The surface our binder covers has an exposed strand edge in the middle, acidic loops on one side, and a helix bearing both hydrophobic and basic side chains on the other. It belongs to a predicted endonuclease from unclassified Oscillospiraceae, and the binder is a nanobody of 124 residues. Every structure and binding effect I describe is computed, and none is measured.

Here is the target: MTDKRRTGNIAEQAVVDAMTSKGFQLITRNYNVHNVGEIDIAMRKGDTVYIIEVKSRLSGNPYQSSCEAVLGSKRRKVINTTKYLLRHYGLEEYDVIFLAGCVTHNKSGLVQKIEIIPFE

And here is the starting nanobody: QVQLQESGGGLVQAGGSLRLSCAASGRTFSLYAMGWFRQAPGKEREFVAAVNLNRGSTYYADSVKGRFTISRDNAKNTVFLQMNSLKPEDTAVYYCAGADVGLGWGLTGFYDYWGKGTQVTVSS

Structure prediction before any mutation:
């Protein structure tokens, strides 16, 4: 039985690795503001900050929610926490793009697919 | 701390043009982004265009790309929306919006300051 915490950490690392290989730089992971919210991953490339919320999905499960629908329910907290993050790192003048990192894994926890899609 | 005031709305025939202005006053040095949203009766407020005030990058909704242009006056805290080739579907109240941090272009919750809106009506 896969530990949810270990599976979540693996999924987040897989997204960081995939984006790093494409020239993105990590700003922080699991950025938390008490009573506001949490950001899974913040990356930058040039003068753009990318805020990425990670969701793990099990391969072949027809009943699981879509990545976009679940991440949409967290939208307000993510936006508010992002404002704190930008001030904390002195990035207030940069463009911000919100993404979902949808990681599909099998029952053994092996990552099979990573999709980076717009966060609406 | 920041007040936004829209102007330039009105009635225009389809195919026509309008130019909207948004003047920012107050603590305008804290603004990093400005944009335009619109709301038709019975619909949710939707993104139109935005500009990063420091970097100059611009973003547009797909429905207005190639027809609308956002710009700013470097000497003043004013943002413009040039609307060409107007369609009846563009009929809405247009709102100016401003943010104290970066540009979260399409997300209404990212913007902290809002104008009262200006009506644009496009007749067929």
């Amino acid at each position: 039985m896969t530990d949810k915490r270990r599976t979540g950490n693996i999924a987040e690392q897989a997204v960081v690795d995939a984006m790093t290989s494409k020239g993105f730089q990590l700003i922080t992971r699991n950025y938390n503001v008490h009573n506001v919210g949490e950001i899974d991953i913040a990356m930058r490339k040039g003068d753009t900050v990318y805020i990425i919320e990670v969701k793990s999905r099990l391969s072949g499960n027809p009943y699981q929610s879509s990545c976009e629908a679940v991440l949409g329910s967290k939208r307000r907290k993510v936006i508010n926490t992002t404002k704190y993050l930008l001030r904390h790192y002195g990035l207030e003048e940069y463009d911000v793009i919100f993404l979902a990192g949808c990681v599909t894994h099998n029952k053994s926890g092996l990552v099979q697919k990573i999709e980076i899609i717009p966060f609406e | 701390q920041v007040q936004l005031q829209e102007s330039g709305g009105g009635l225009v025939q389809a195919g026509g043009s309008l130019r909207l202005s948004c003047a920012a006053s107050g603590r305008t040095f804290s603004l990093y982004a400005m944009g335009w949203f619109r709301q038709a009766p019975g619909k949710e407020r939707e993104f139109v265009a935005a500009v990063n005030l420091n970097r100059g990058s611009t973003y547009y909704a797909d429905s207005v790309k190639g027809r609308f242009t956002i710009s700013r006056d470097n000497a003043k805290n004013t943002v413009f929306l040039q609307m060409n080739s107007l369609k009846p579907e563009d009929t809405a109240v247009y709102y100016c919006a401003g943010a104290d941090v970066g540009l979260g272009w399409g997300l209404t919750g990212f913007y902290d300051y809002w104008g009262k809106g200006t009506q644009v009506t496009v007749s067929s």

Numbering runs sequentially along each chain, without any antibody scheme. At the start, the binder's CDR1 and CDR2 face the target's acidic D47, E92, E93 and D95. CDR3 pairs its backbone with target E92, Y94 and V96, then covers I79, K83 and F98. Each variant is made from the best design so far, the incumbent, and compared with it.

We begin with Y32K/N52R, which in our computational screen is predicted to leave binding about unchanged. In CDR1, Y32 rests against target E92 and E93, while the lysine stays on E92 and forms a salt bridge with E93. In CDR2, R52 keeps the asparagine's hydrogen bond to the target's E93 backbone and makes salt bridges with D47 and D95. But binder S57 loses its hydrogen bond to D95, and binder R55 and L103 lose some packing, so gains and losses may cancel. We keep the starting design.

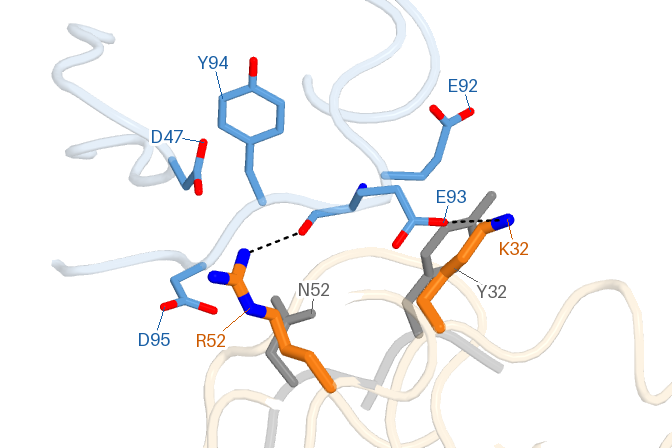
N52R and Y32K are shown beside target D47, E92, E93 and D95, with old side chains gray, new ones orange and target residues blue. Throughout, dashed lines are the polar contacts of just the one model drawn; the text follows the consensus of the predictions, so the two can differ.

Swap in Y59S/G104L/G109E and we end up with a weaker predicted binder. In the incumbent, Y59 of CDR2 lies against target D95 and hydrogen-bonds to it. The two CDR3 glycines only graze the target, G104 at V96 and F98, G109 at I79 and K83. The variant cannot be placed reliably. Serine may fall short of D95, or the larger side chains may crowd the loop, but we cannot tell which, and all three edits are dropped.

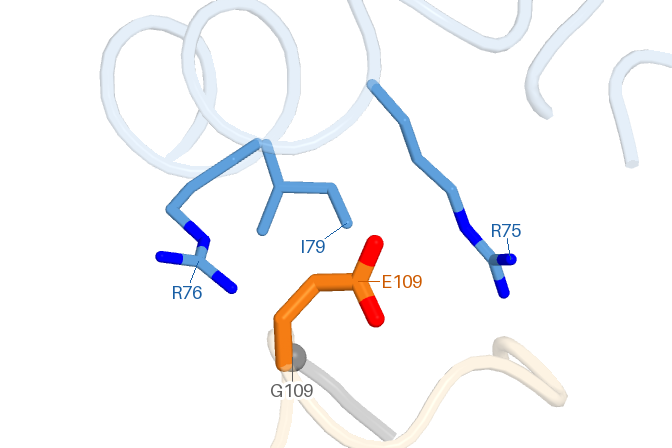
G109E is shown near target R75, R76 and I79, with the variant laid onto the earlier design's pose.

With Y32N/V101L/T108P, binding is expected to decrease relative to the incumbent. Beforehand, binder Y32 touches target E92 and E93, while in CDR3 V101 nestles among target K83, L86, R87 and E92, and T108 just brushes R75. No dependable pose emerges afterward. Leucine could fit the valine's site poorly, and proline could constrain the loop, but neither is tested alone. The starting design stays.

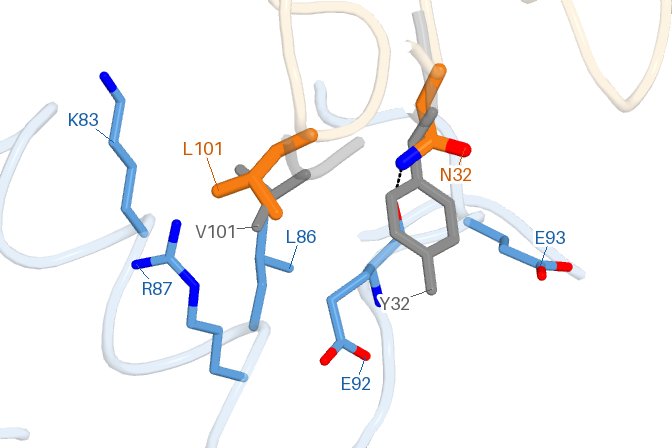
V101L and Y32N appear with target K83, L86, R87, E92 and E93.

What Y32N/L107Y produces is tighter predicted binding. Where Y32 simply packed, N32 hydrogen-bonds to the backbone of target E92 and still touches E93. In CDR3, Y107 keeps the leucine's contacts with target I79 and F98, reaches on to E120, and hydrogen-bonds to the F119 backbone. A ring tipped with a hydroxyl plausibly suits a hydrophobic patch with a polar rim. Nearby, binder F110 picks up target V96 and the G109 backbone bonds to K83, although binder V101 slips off K83. We cannot divide the credit, and both edits enter the new incumbent.

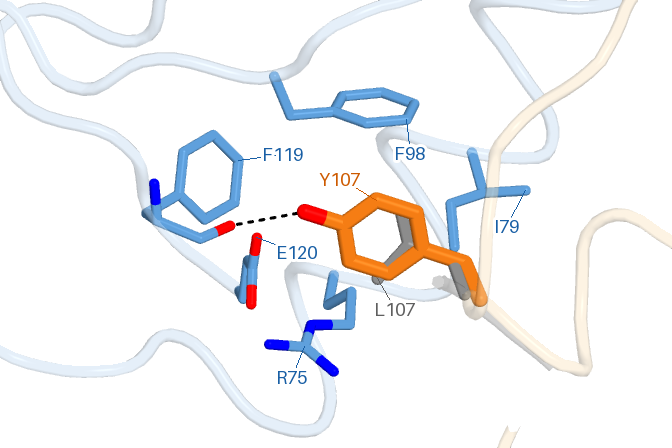
L107Y is shown among target R75, I79, F98, F119 and E120.

Now G104S, and the computed verdict is a gain. The glycine in CDR3 hardly meets target V96, whereas serine hydrogen-bonds to its backbone and sits against both V96 and F98. Binder W105 also settles onto target I97, and binder R55 gains a hydrogen bond to Y94, though the G109 bond to K83 goes. This single edit owns the improvement, probably because a small hydroxyl can satisfy the strand edge without crowding it. S104 is carried forward.

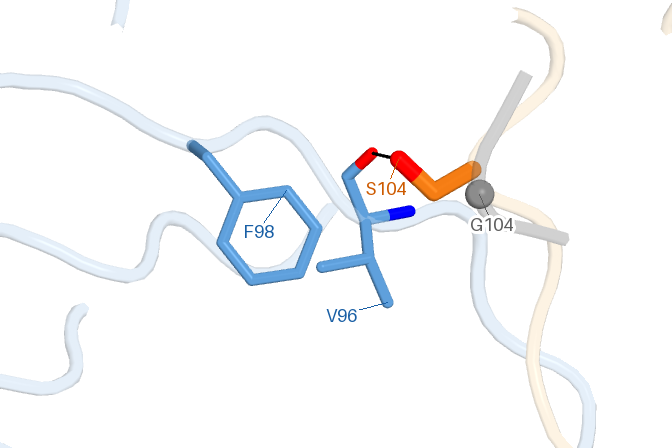
G104S is shown beside target V96 and F98.

In our screen, D100N is predicted to weaken binding greatly. Binder D100, in CDR3, has no persistent contact with the target, and the variant has no trustworthy placement, so contacts do not explain this result. Perhaps the charge helps hold the loop in its binding shape. We keep the aspartate.

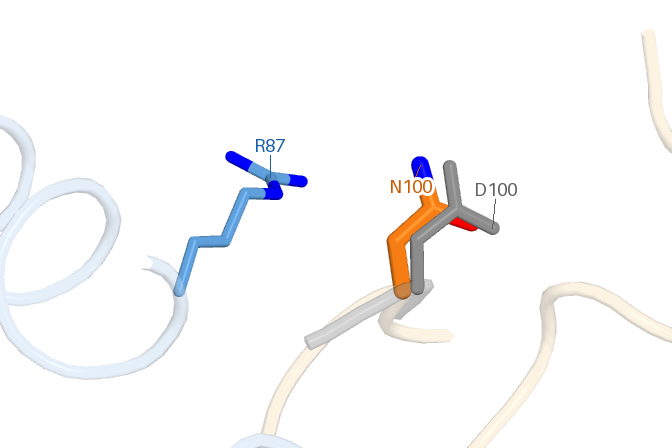
D100N is shown with target R87.

Put in Y59W and the nanobody ends up a much weaker binder, as modelled. The tyrosine both packs against target D95 and hydrogen-bonds to it, and with tryptophan the complex becomes uncertain. My inference is that the bulkier ring, lacking a hydroxyl, cannot reproduce that geometry. This would also fit the earlier variant containing Y59S, which has the hydroxyl without the reach. Y59 stays.

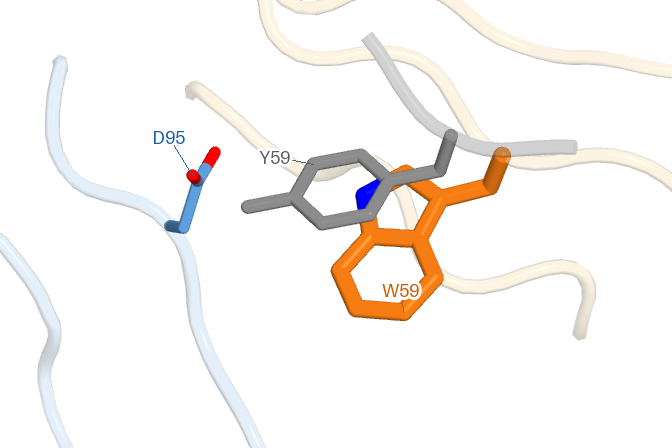
Y59W is shown next to target D95.

Once we make N54K/S57H/G109D, binding is expected to increase over the incumbent. In CDR2, K54 leans on target E93 just as the asparagine did. H57 preserves the serine's hydrogen bond to target D95 and adds packing against D47 and D95. In CDR3, position 109 goes from skimming target I79 and K83 to resting on R75. Both new charges sit near opposite ones, which may help, although neither makes a salt bridge in the model. The three edits go forward together.

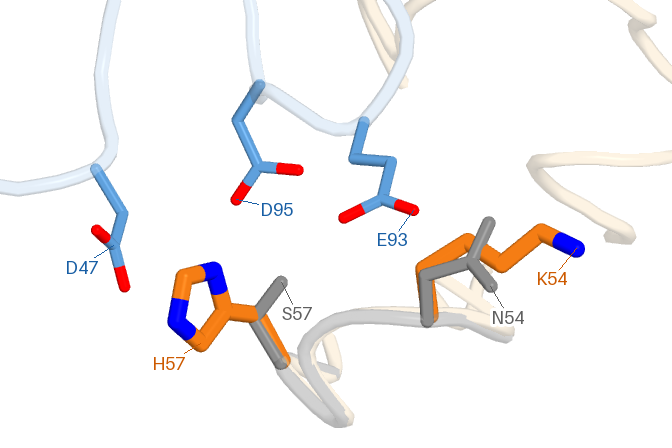
S57H and N54K appear with target D47, E93 and D95.

What F110E gives us is far weaker predicted binding. The CDR3 phenylalanine lies across target I79, K83 and F98. Glutamate keeps the backbone hydrogen bond to K83, but of that packing only I79 survives. Binder L103 and W105 find new contacts, while N32, R55 and H57 lose some. The likely cost is replacing a large hydrophobic ring with a charge that prefers water, and the incumbent stands.

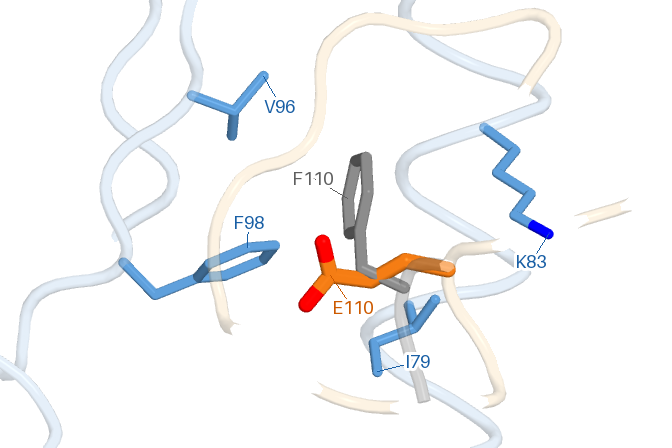
F110E is shown against target I79, K83, V96 and F98.

Take H57S, and the predicted verdict is neutral. Returning to serine gives up the histidine's packing on target D47 and D95 but retains the hydrogen bond to D95, and binder D109 gains a contact with target R76. So the ring seems dispensable, which suggests that the earlier gain owes more to N54K, G109D or both. The incumbent keeps H57.

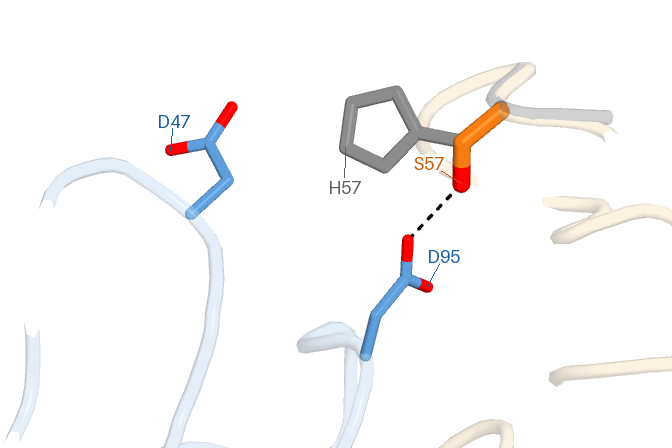
H57S is shown beside target D47 and D95.

Our screen predicts that L103M/D112E leaves binding about where it is. In CDR3, methionine makes the same backbone hydrogen bonds to target Y94 and V96 as leucine, and likewise lies against D95. E112 preserves the aspartate's salt bridge with target K83. Binder V101 regains K83, while binder S104 loses touch with F98. Both replacements appear to do the old jobs, and neither is adopted.

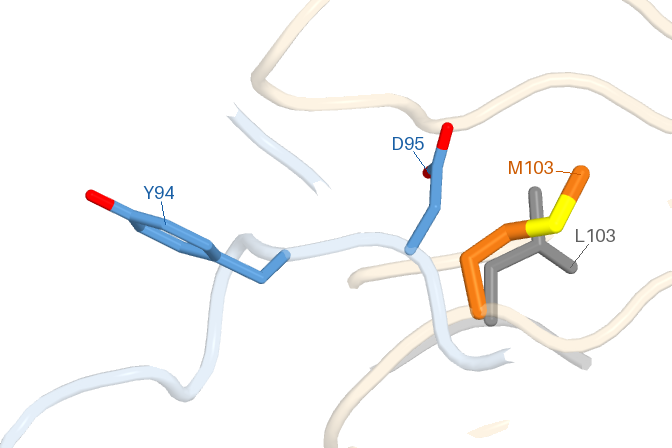
L103M is shown with target Y94 and D95.

Swap in N32L/N52D and we expect a far weaker binder. N32 hydrogen-bonds to the backbone of target E92, and N52 to the E93 backbone and to D95. The variant finds no convincing pose, so we can only reason from chemistry. A leucine side chain cannot hydrogen-bond, and aspartate replaces a donor with a negative charge amid target acids. Either could hurt, and both asparagines stay.

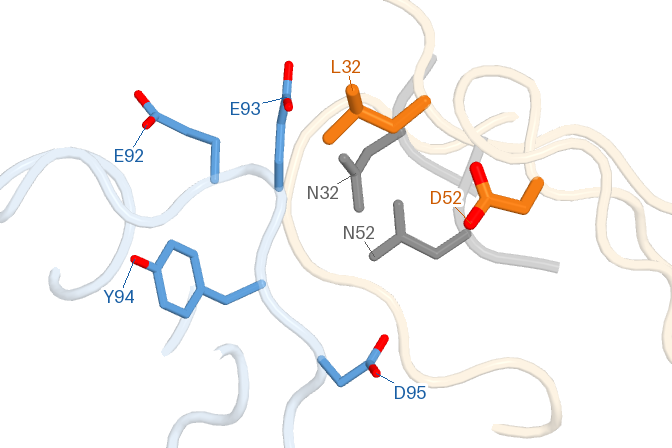
N32L and N52D appear along target E92, E93, Y94 and D95.

With L103V, binding is expected to fall below the incumbent's. The backbone hydrogen bonds to target Y94 and V96 persist, but the side chain no longer reaches D95, and binder S104 comes off target F98. That second loss also occurs in the tolerated methionine variant, so the shorter reach of valine is the likelier explanation. We retain leucine.

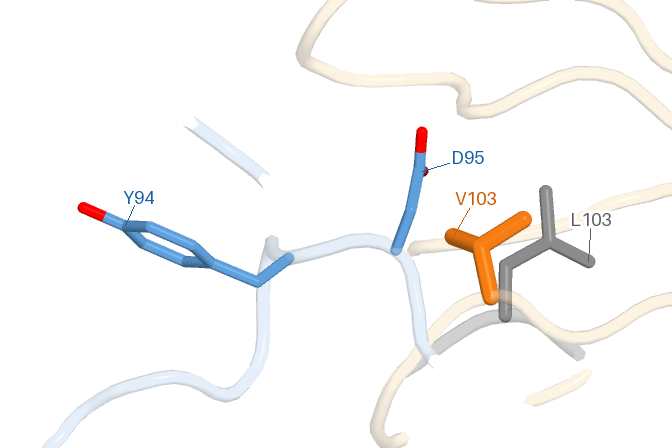
L103V is shown with target Y94 and D95.

What V101L/Y107M produces is much weaker computed binding. Binder V101 touches target L86, R87 and E92, and leucine, despite being larger, loses L86. Y107 by now rests on target F98 and E120. Methionine keeps F98 but trades E120 for R75 and I79, and binder D109 also meets I79. The new contacts apparently fail to compensate. V101L has now appeared in two losing variants, but never alone, so the blame remains open. Neither edit is kept.

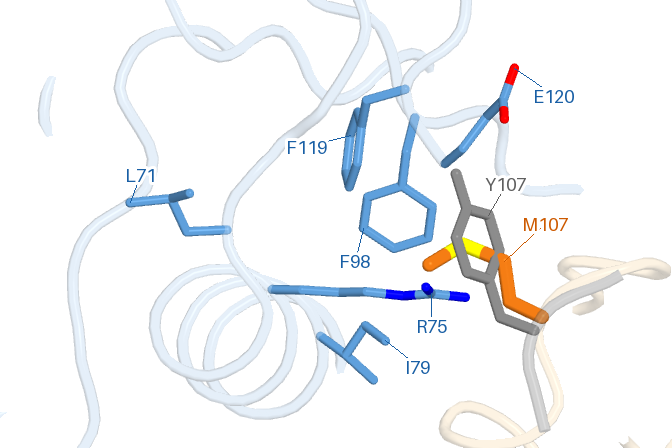
Y107M is shown among target L71, R75, I79, F98, F119 and E120.

For N52D/R55A/F110V, the predicted verdict is a large loss. In the incumbent, N52 hydrogen-bonds to target E93 and D95, R55 forms salt bridges with target D47 and E93, and F110 covers target I79, K83 and F98. The variant's placement is too uncertain to read contacts from. It presumably suffers from a more negative CDR2 facing acids, from reduced hydrophobic cover, or from both. The incumbent is unchanged.

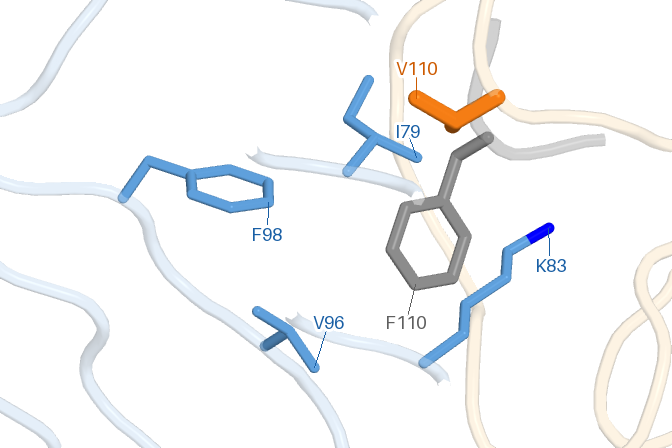
F110V is shown near target I79, K83, V96 and F98, with the variant laid onto the earlier design's pose.

In our screen, R55K/F110L is predicted to weaken binding sharply. Lysine keeps the arginine's salt bridge to target D47 and its packing on D47 and Y94, but lets go of E93. Leucine holds target I79 and F98 but loses both the packing and the backbone bond to K83. Binder D109 picks up I79 and K83, while N32 exchanges its hydrogen bond to target E92 for simple contact. Keeping charge and hydrophobicity seems insufficient here, perhaps because the arginine's broad head, the phenylalanine's ring or both are needed to span several partners. We discard the pair.

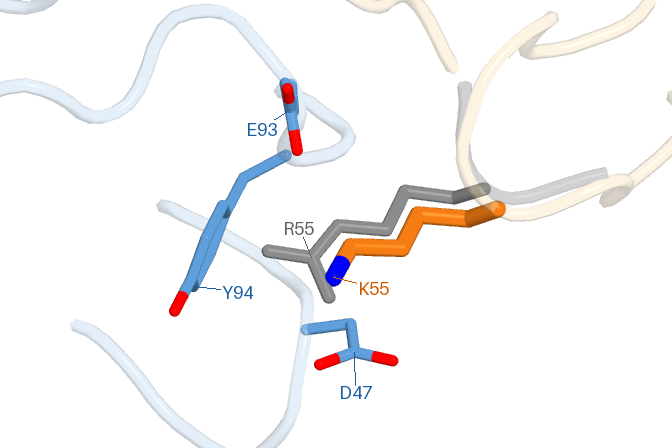
R55K is shown beside target D47, E93 and Y94.

The best design overall therefore carries Y32N/N54K/S57H/G104S/L107Y/G109D. It is predicted to bind far better than the start, and its interface is modelled with confidence.

Here is its sequence: QVQLQESGGGLVQAGGSLRLSCAASGRTFSLNAMGWFRQAPGKEREFVAAVNLKRGHTYYADSVKGRFTISRDNAKNTVFLQMNSLKPEDTAVYYCAGADVGLSWGYTDFYDYWGKGTQVTVSS

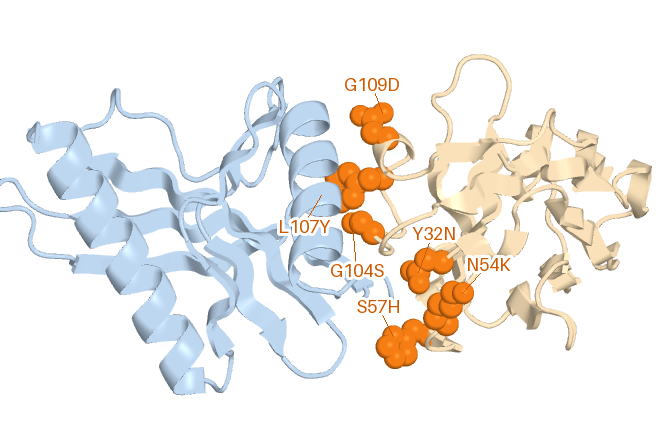
The whole final complex is shown with the target pale blue, the binder pale orange, and side chains that differ from the start as orange spheres.

So what does this target want? Along its strand edge, the predictions favor backbone pairing through binder G102 and L103, with leucine or methionine reach at 103 and a small serine at 104. Against its acidic patch, they favor hydrogen-bond donors and positive charge, in binder N32, N52, R55 and Y59, with histidine or serine at 57. Over target I79, K83 and F98, they favor phenylalanine at 110, supported by Y107 and an acid at 112, with V101 further along the helix. K54 and D109 suit their surroundings, though they, like many of these residues, are only tested in combination.

The predictions argue against a negative charge at 110, valine at 103, tryptophan at 59 and, less certainly, an acid at 52. They also favor leaving binder D100 alone, even though it makes no steady contact with the target.